The starting design was an antibody Fv directed at a DUF1272 domain-containing protein from Streptomyces, and it sat mostly against the target's loops.

Target sequence: MPLEMRDRCERCGGPLLIQTSSARICSYECTFCVSCSDAMQDTCPHCGGELVTRPRRAPSATVEPTISHPDR

Starting design: VH: EVKLVESGGGLVQPGGSLRLSCATSGFTFDDYKMAWVRQPPGKALEWLAFIMSKDDGDTTDYSASVKGRFTISRDNSQSILYLQMNTLRAEDSATYYCARLSGEYMALEYWGQGTLVTVSA VL: QVLMTQTPLSLPVSLGDQASISCRSSQSSGLYYGHLEVEWYLQKPGQSPKLLIYKNSNRASGVPDRFSGSGSGTDFTLKISRVEAEDLGVYYCFQHSYSPHTFGGGTKLEIK

Predicted structure:
Amino acid sequence: MPLEMRDRCERCGGPLLIQTSSARICSYECTFCVSCSDAMQDTCPHCGGELVTRPRRAPSATVEPTISHPDR
Amino acid sequence: EVKLVESGGGLVQPGGSLRLSCATSGFTFDDYKMAWVRQPPGKALEWLAFIMSKDDGDTTDYSASVKGRFTISRDNSQSILYLQMNTLRAEDSATYYCARLSGEYMALEYWGQGTLVTVSA
Amino acid sequence: QVLMTQTPLSLPVSLGDQASISCRSSQSSGLYYGHLEVEWYLQKPGQSPKLLIYKNSNRASGVPDRFSGSGSGTDFTLKISRVEAEDLGVYYCFQHSYSPHTFGGGTKLEIK
Repeated sequence: MPLEMRDRCERCGGPLLIQTSSARICSYECTFCVSCSDAMQDTCPHCGGELVTRPRRAPSATVEPTISHPDR
Repeated sequence: EVKLVESGGGLVQPGGSLRLSCATSGFTFDDYKMAWVRQPPGKALEWLAFIMSKDDGDTTDYSASVKGRFTISRDNSQSILYLQMNTLRAEDSATYYCARLSGEYMALEYWGQGTLVTVSA
Repeated sequence: QVLMTQTPLSLPVSLGDQASISCRSSQSSGLYYGHLEVEWYLQKPGQSPKLLIYKNSNRASGVPDRFSGSGSGTDFTLKISRVEAEDLGVYYCFQHSYSPHTFGGGTKLEIK
């Protein structure tokens, strides 16, 4: 399963860019901005697990087969 | 210590433009979300826009009332927040505040003194 | 957007009274999961707003313990146990779980 690249912080609603934002994720891929993750001491409020830096998506010129992203 | 100072307000005709500035000091500007909030004379506070931190890519969002006319931006090298206001209307007349969001609590923890914008013919 | 409905719009009190201000949100939870987090601000006449309560019930630094916040779901309350003259002004609730962030319409606390 490809990494789910959520584009909003789940705490503040702020937009997160998939190529440039330093978003943090838990093992279930709940996604937070840096300041919200720091305020939660890098602990996911949903599962209690650690929050770690999400890999940024590299720019792509290749057209991929369409894969539906989960709705938010 | 933490200091926010708005400037750039004034009298402008409908359809005109103004750029507001918020000079900041006493904290690491890059690390914080910032917002603009306005208050028409005698009326309620209205949240307008925020800008995310540098690590989040300086992304922005807006209230419906100003989207497409106003642009929030930041100069991280000079620690200045901006609000570019285009296509001004009489209902944009207000005191404009900048605010820093708390990194820990997501609250508007520090506010500037405000700068008055008056839009009238 | 999330609507924050404050009541009453005006609250006349005598000094020493208890005051209670209500804020109701159009959403019961935060974005995806969790609960809505509400802040309260006081704007005294001629001043910028100042933070009173964060995360529903926590007092900001320097805020007297006569201020208390509570609530969950859609209903949030700010209480002042004994109103003093310096408490007069307009109180706003605020949510930031959804963008755009939104204020309530304000409640003016004033002397009878």

All structures and outcomes here were a model's predictions, not laboratory measurements. Numbering runs sequentially along each chain. Binder residues carry VH or VL, and the rest belong to the target.

In CDR-H2, VH Phe50, Met52 and Thr59 covered target Cys12, Gly14, Pro15, Leu17 and Cys33. VH Lys33 hydrogen-bonded to Ser35 in a helix, and VL His101 to the backbone of Cys12. Salt bridges joined VH Asp61 to Arg8 and VL Glu37 to Arg11. This was the first working design.

## Mutant 1: VL 33 and 37

The mutant carrying VL p.Tyr33Gln and VL p.Glu37Gln was predicted to be a poorer binder than the working design. In CDR-L1, VL Tyr33 had rested against target His46, and VL Glu37 had paired with Arg11. The glutamines removed a ring and a charge, and the model could not place the mutant reliably. Either loss may have mattered.

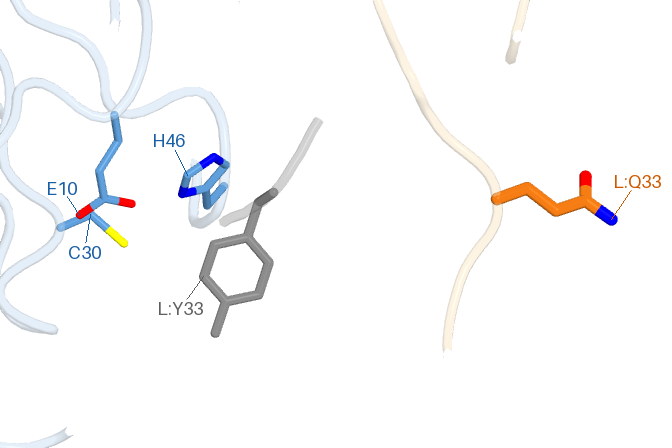
VL p.Tyr33Gln is overlaid on the earlier pose near Glu10, Cys30 and His46, with the old side chain gray, the new one orange and target residues blue. Dashes in these pictures mark polar contacts in a single prediction; the text follows the consensus of the predictions, so the two can differ.

## Mutant 2: VL 37

Applied to the working design, VL p.Glu37Tyr strongly disfavored predicted binding. No dependable pose emerged. A bulky, neutral ring could not reproduce the salt bridge to target Arg11 and may have crowded it.

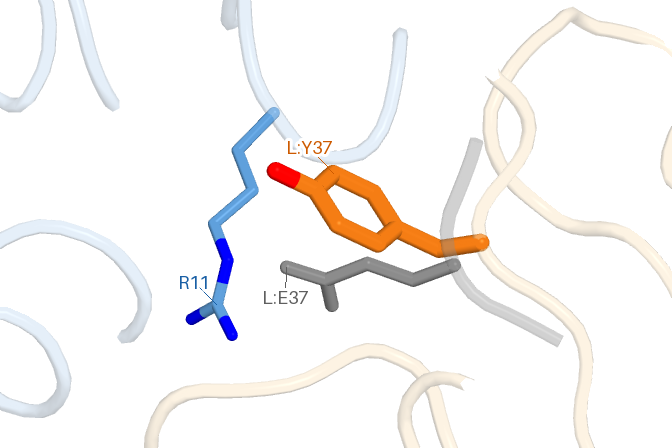
VL p.Glu37Tyr is overlaid on the earlier pose beside target Arg11.

## Mutant 3: VH 56 and 59

Introducing VH p.Asp56Gln and VH p.Thr59Ser sharply lowered predicted binding. In CDR-H2, VH Asp56 had lain against target Cys33, while VH Thr59 had contacted Pro15 and Leu17 and hydrogen-bonded to the Pro15 backbone. Serine's missing methyl or glutamine's extra length could have spoiled the fit, but the pose was too uncertain to tell.

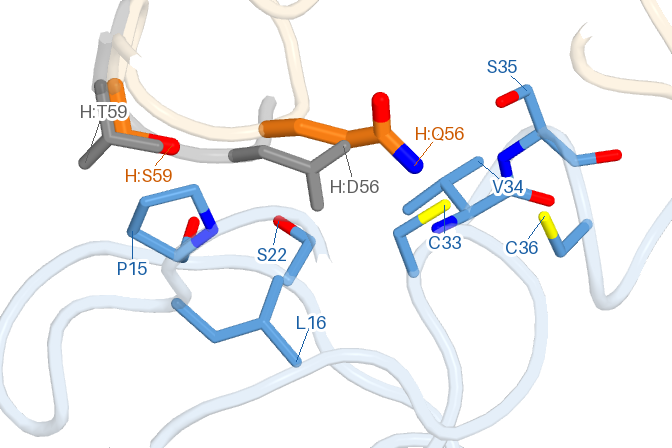
VH p.Asp56Gln and VH p.Thr59Ser are overlaid on the earlier pose near target Pro15, Cys33 and Val34.

## Mutant 4: VH 103 and VL 32

The mutant with VH p.Gly103Ser and VL p.Tyr32Phe performed on par with the working design in the predictions. VH 103, in CDR-H3, only grazed target Ser35 and Ala39 either way. Without its hydroxyl, VL 32 eased away from Glu10. VL Tyr33 gained Pro45, while VH Phe50 lost Pro15 and VL Leu31 lost Glu10, apparently an even exchange.

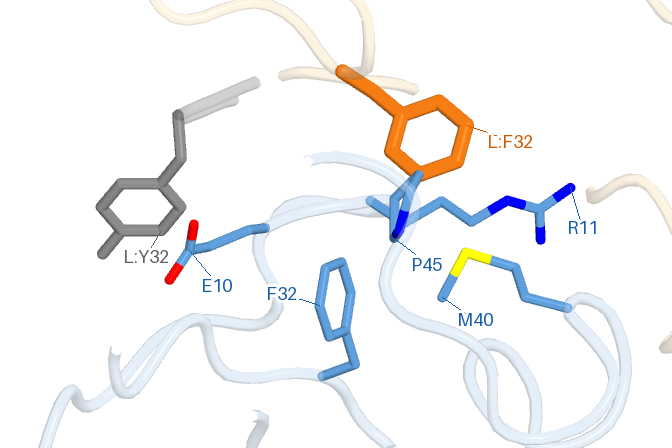
VL p.Tyr32Phe appears near target Glu10, Arg11 and Pro45, with the old binder overlaid on the new pose.

## Mutant 5: VH 101 and VL 96

The mutant combining VH p.Leu101Tyr and VL p.His96Thr was modelled as an improved binder and became the working design. Neither residue at VH 101, in CDR-H3, touched the target consistently. VL 96, in CDR-L3, still only brushed Arg11 and Cys12, and VH Met106 lost its contact with Cys36. The contacts did not explain the gain.

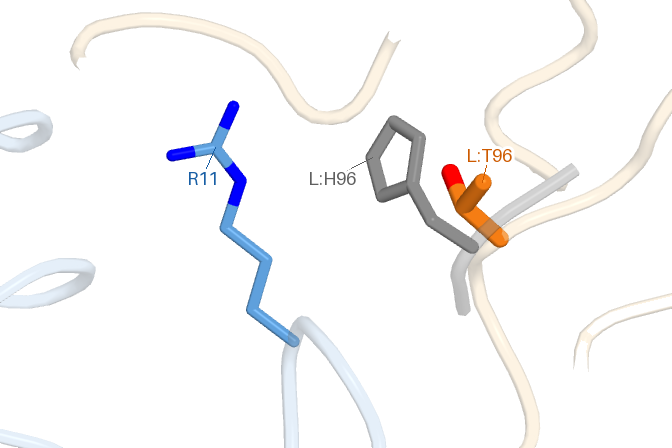
VL p.His96Thr is shown beside target Arg11.

## Mutant 6: VH 50 and 104

Together, VH p.Phe50Tyr and VH p.Glu104Leu strongly disfavored predicted binding. VH Phe50 had lain against target Gly14 and Pro15, whereas tyrosine hydrogen-bonded to the backbone of Cys12 and Gly14. In CDR-H3, VH Glu104 had skimmed Arg11 and Ala39, and leucine bonded to Arg11 through its backbone. The new bonds perhaps failed to repay the lost nonpolar contact or the lost charge.

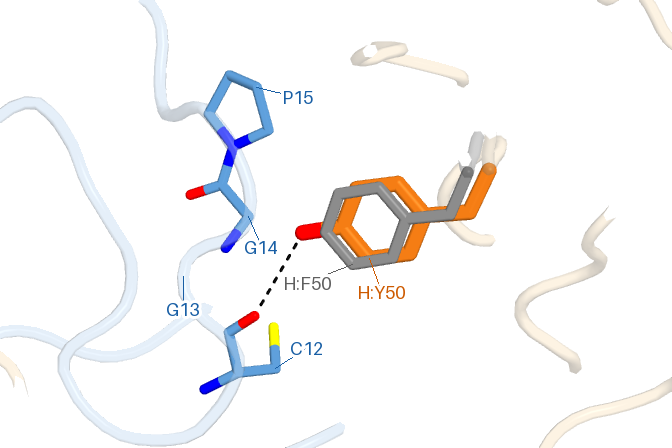
VH p.Phe50Tyr is shown with target Cys12, Gly13, Gly14 and Pro15.

## Mutant 7: VH 50 and 104 again

Introducing VH p.Phe50His and VH p.Glu104Ala lowered predicted binding. The pose changed, with histidine leaving target Gly14 and Pro15 to lean on Cys12 and hydrogen-bond to its backbone. Alanine made no lasting contact. Both mutants at these positions put a polar group on the ring and removed an acid near Arg11, so the two effects could not be separated.

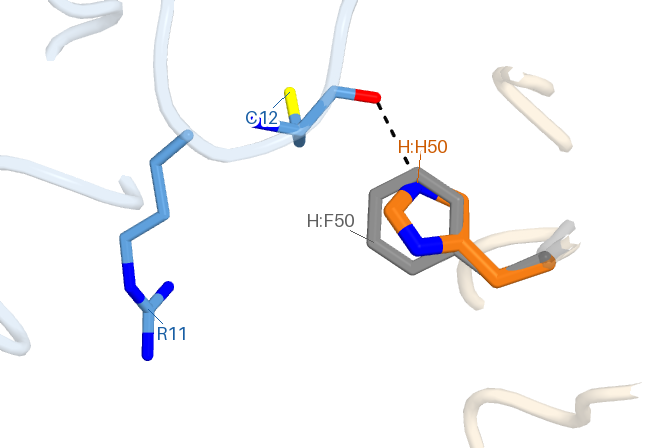
VH p.Phe50His appears near target Arg11 and Cys12, with the old binder overlaid on the new pose.

## Mutant 8: VL 96 and 97

The mutant with VL p.Thr96Phe and VL p.Ser97Gln was predicted to outperform the working design, and replaced it. Both larger CDR-L3 residues lay only lightly against target Arg11, Cys12 and Gly13. VL Tyr33 gained Cys30. Arg11 lost its salt bridge to VL Glu37 but also escaped the nearby positive charge of VL Lys55. That relief may have helped, though neither substitution could be credited alone.

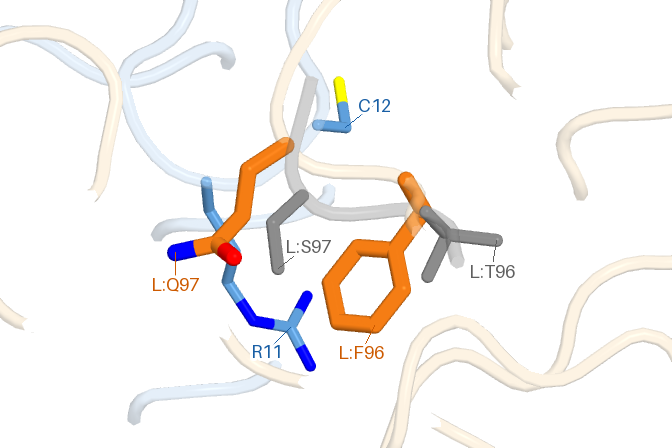
VL p.Thr96Phe and VL p.Ser97Gln are shown beside target Arg11 and Cys12.

## Mutant 9: VH 33

The VH p.Lys33Met mutant was predicted to bind about as well as the working design and was not kept. In CDR-H1, methionine preserved the contact with target Cys12 but lost the hydrogen bond to Ser35. VH Ser53 bonded to Ser35 instead, plausibly compensating, while VH Asp61 slipped off Pro15.

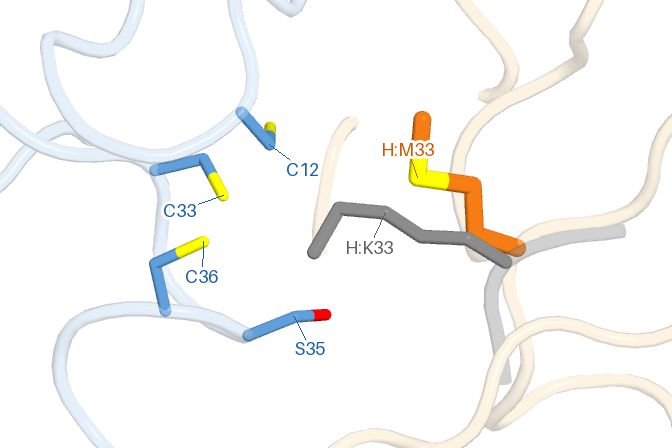
VH p.Lys33Met is shown among target Cys12, Cys33, Ser35 and Cys36.

## Mutant 10: VL 33

Applied to the working design, VL p.Tyr33Glu was neutral for predicted binding. Tyrosine had contacted target Cys30 and His46, while glutamate merely grazed Pro45. The ring therefore seemed dispensable at this stage.

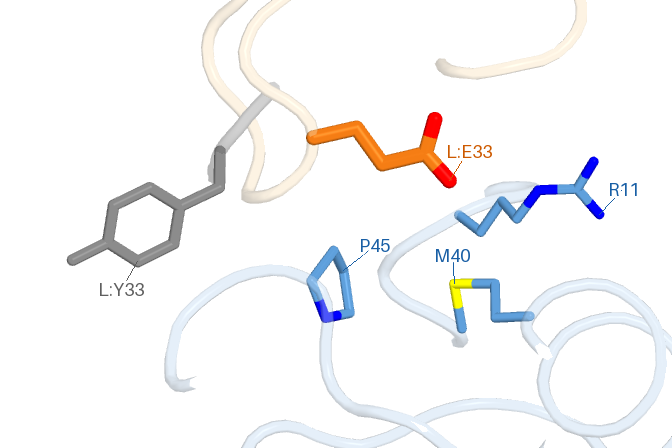
VL p.Tyr33Glu appears near target Arg11, Met40 and Pro45, with the old binder overlaid on the new pose.

## Mutant 11: VH 106 and VL 32

Introducing VH p.Met106Trp and VL p.Tyr32His greatly reduced predicted binding. VH Met106, in CDR-H3, had rested on target Cys12, and VL Tyr32 on Arg6 and Glu10. The model found no convincing placement. Rigid tryptophan may have been too large, although histidine could also have contributed.

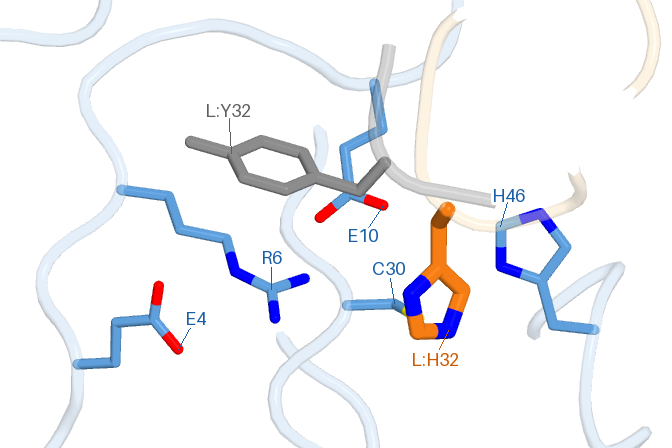
VL p.Tyr32His is overlaid on the earlier pose near target Arg6, Glu10 and His46.

## Mutant 12: VL 97

The VL p.Gln97His mutant was computed to perform level with the working design, which stayed unchanged. Histidine turned a glancing contact into a hydrogen bond with the backbone of target Arg11. Elsewhere, VH Asp56 traded a bond to Ser35 for one to Ser21, VL Tyr32 and Tyr33 reached Pro45, and VL Tyr33 left Cys30. These shifts seemed to cancel.

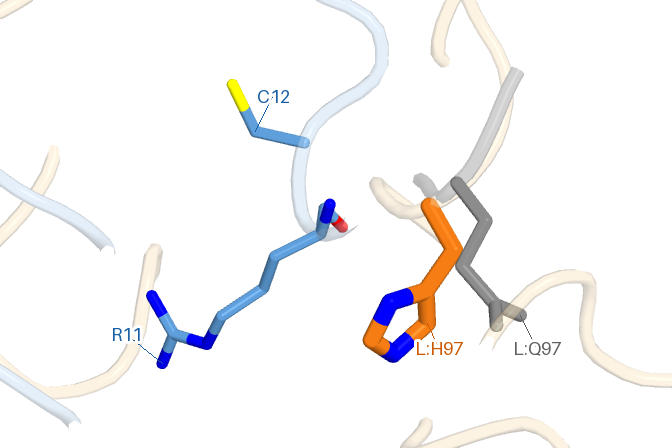
VL p.Gln97His is shown beside target Arg11 and Cys12.

## Mutant 13: VH 57

The VH p.Gly57Glu mutant behaved as an improved binder in the model and became the working design. Glycine, with no side chain, had made no regular contact from CDR-H2. Glutamate reached target Thr20, lying against it and forming a hydrogen bond. A carboxylate suits a threonine hydroxyl, and this new attachment probably outweighed VL Tyr33 losing Cys30.

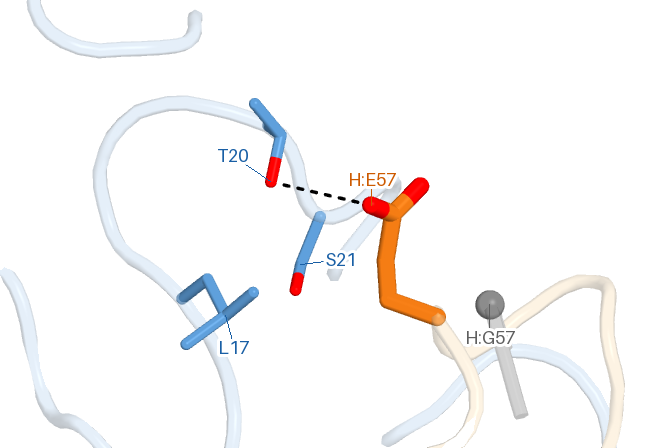
VH p.Gly57Glu is shown with target Leu17, Thr20 and Ser21.

## Mutant 14: VL 96

Applied to the working design, VL p.Phe96Glu disfavored predicted binding. Where phenylalanine had only skirted the target, glutamate formed a salt bridge with Arg11. That arginine also exchanged its bond to the VH Glu104 backbone for one to VH Tyr105, and met VH Met106. The cost of sheltering a charge, or of losing the ring, may have exceeded the bridge's value.

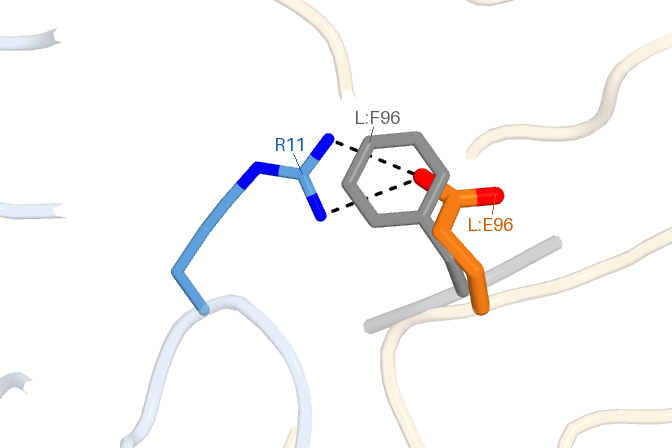
VL p.Phe96Glu is shown beside target Arg11.

## Mutant 15: VH 55 and 106

Introducing VH p.Asp55Ala and VH p.Met106Phe lowered predicted binding. Alanine kept the CDR-H2 contact with target Val34, and phenylalanine touched Cys36 as well as Cys12. However, VH Glu57 lost its hydrogen bond to Thr20, which may have been the greater cost.

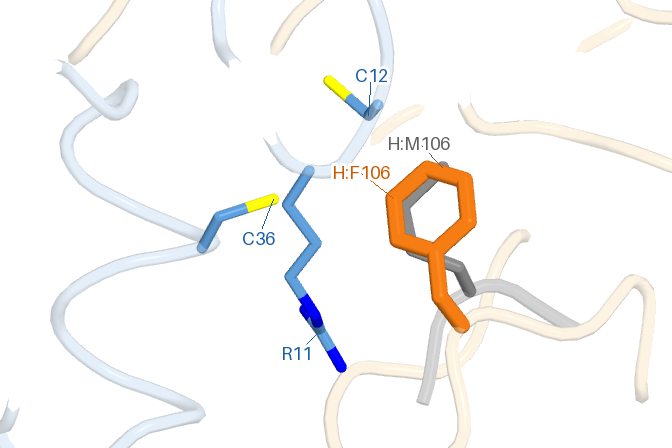
VH p.Met106Phe is shown with target Arg11, Cys12 and Cys36.

## Mutant 16: VH 106 and VL 31

The mutant with VH p.Met106Phe and VL p.Leu31Tyr was predicted to perform worse than the working design. In CDR-L1, tyrosine gave up leucine's faint contacts with target Glu10 and His46. Phenylalanine again added Cys36, and the bond from VH Glu57 to Thr20 again disappeared. The repetition suggested that the ring nudged the interface, although it was never tested alone.

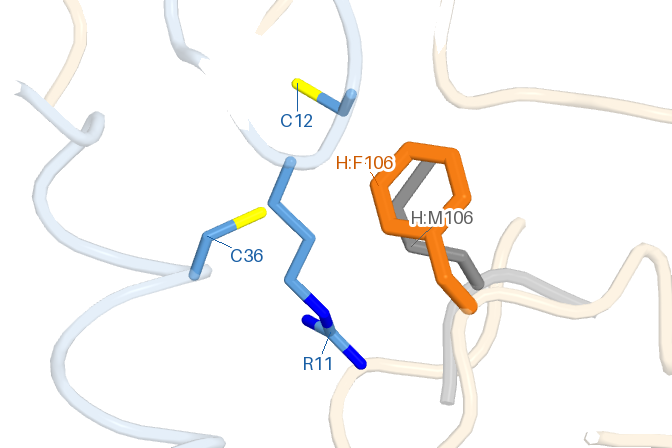
VH p.Met106Phe is shown near target Arg11, Cys12 and Cys36.

## What the predictions favored

The best design was mutant 13, which differed from the start by VH p.Gly57Glu, VH p.Leu101Tyr, VL p.His96Phe and VL p.Ser97Gln. Its interface was confidently modelled, and its predicted binding was far better than the starting design's.

Final design: VH: EVKLVESGGGLVQPGGSLRLSCATSGFTFDDYKMAWVRQPPGKALEWLAFIMSKDDEDTTDYSASVKGRFTISRDNSQSILYLQMNTLRAEDSATYYCARYSGEYMALEYWGQGTLVTVSA VL: QVLMTQTPLSLPVSLGDQASISCRSSQSSGLYYGHLEVEWYLQKPGQSPKLLIYKNSNRASGVPDRFSGSGSGTDFTLKISRVEAEDLGVYYCFQFQYSPHTFGGGTKLEIK

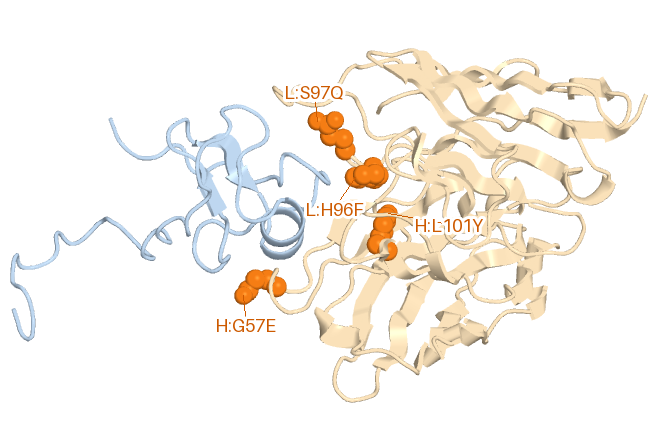
The final complex is shown with the target pale blue, the binder pale orange and the side chains that differ from the start as orange spheres.

The predictions favored close coverage of the target loop from Arg11 to Pro15, along with Cys33 and Val34. CDR-H2 carried much of this, with nonpolar VH Phe50 and Met52, compact polar VH Asp56 and Thr59, and VH Glu57 reaching Thr20, the only gain traced to a single substitution. VH Asp61 supplied an acid for Arg8, flexible VH Met106 lay against Cys12, and VL Gln97 and His101 bonded to the loop's backbone. Phenylalanine was preferred to glutamate at VL 96, while VH 33, VL 33 and VL 97 each tolerated a replacement.

The predictions argued against tyrosine at VL 37 and, with the caution due to paired substitutions, against polar rings at VH 50, aromatic bulk at VH 106, and altering VH 56 and 59 together. An added hydrogen bond or salt bridge did not reliably improve predicted binding, so the model favored extending the interface while preserving the existing fit.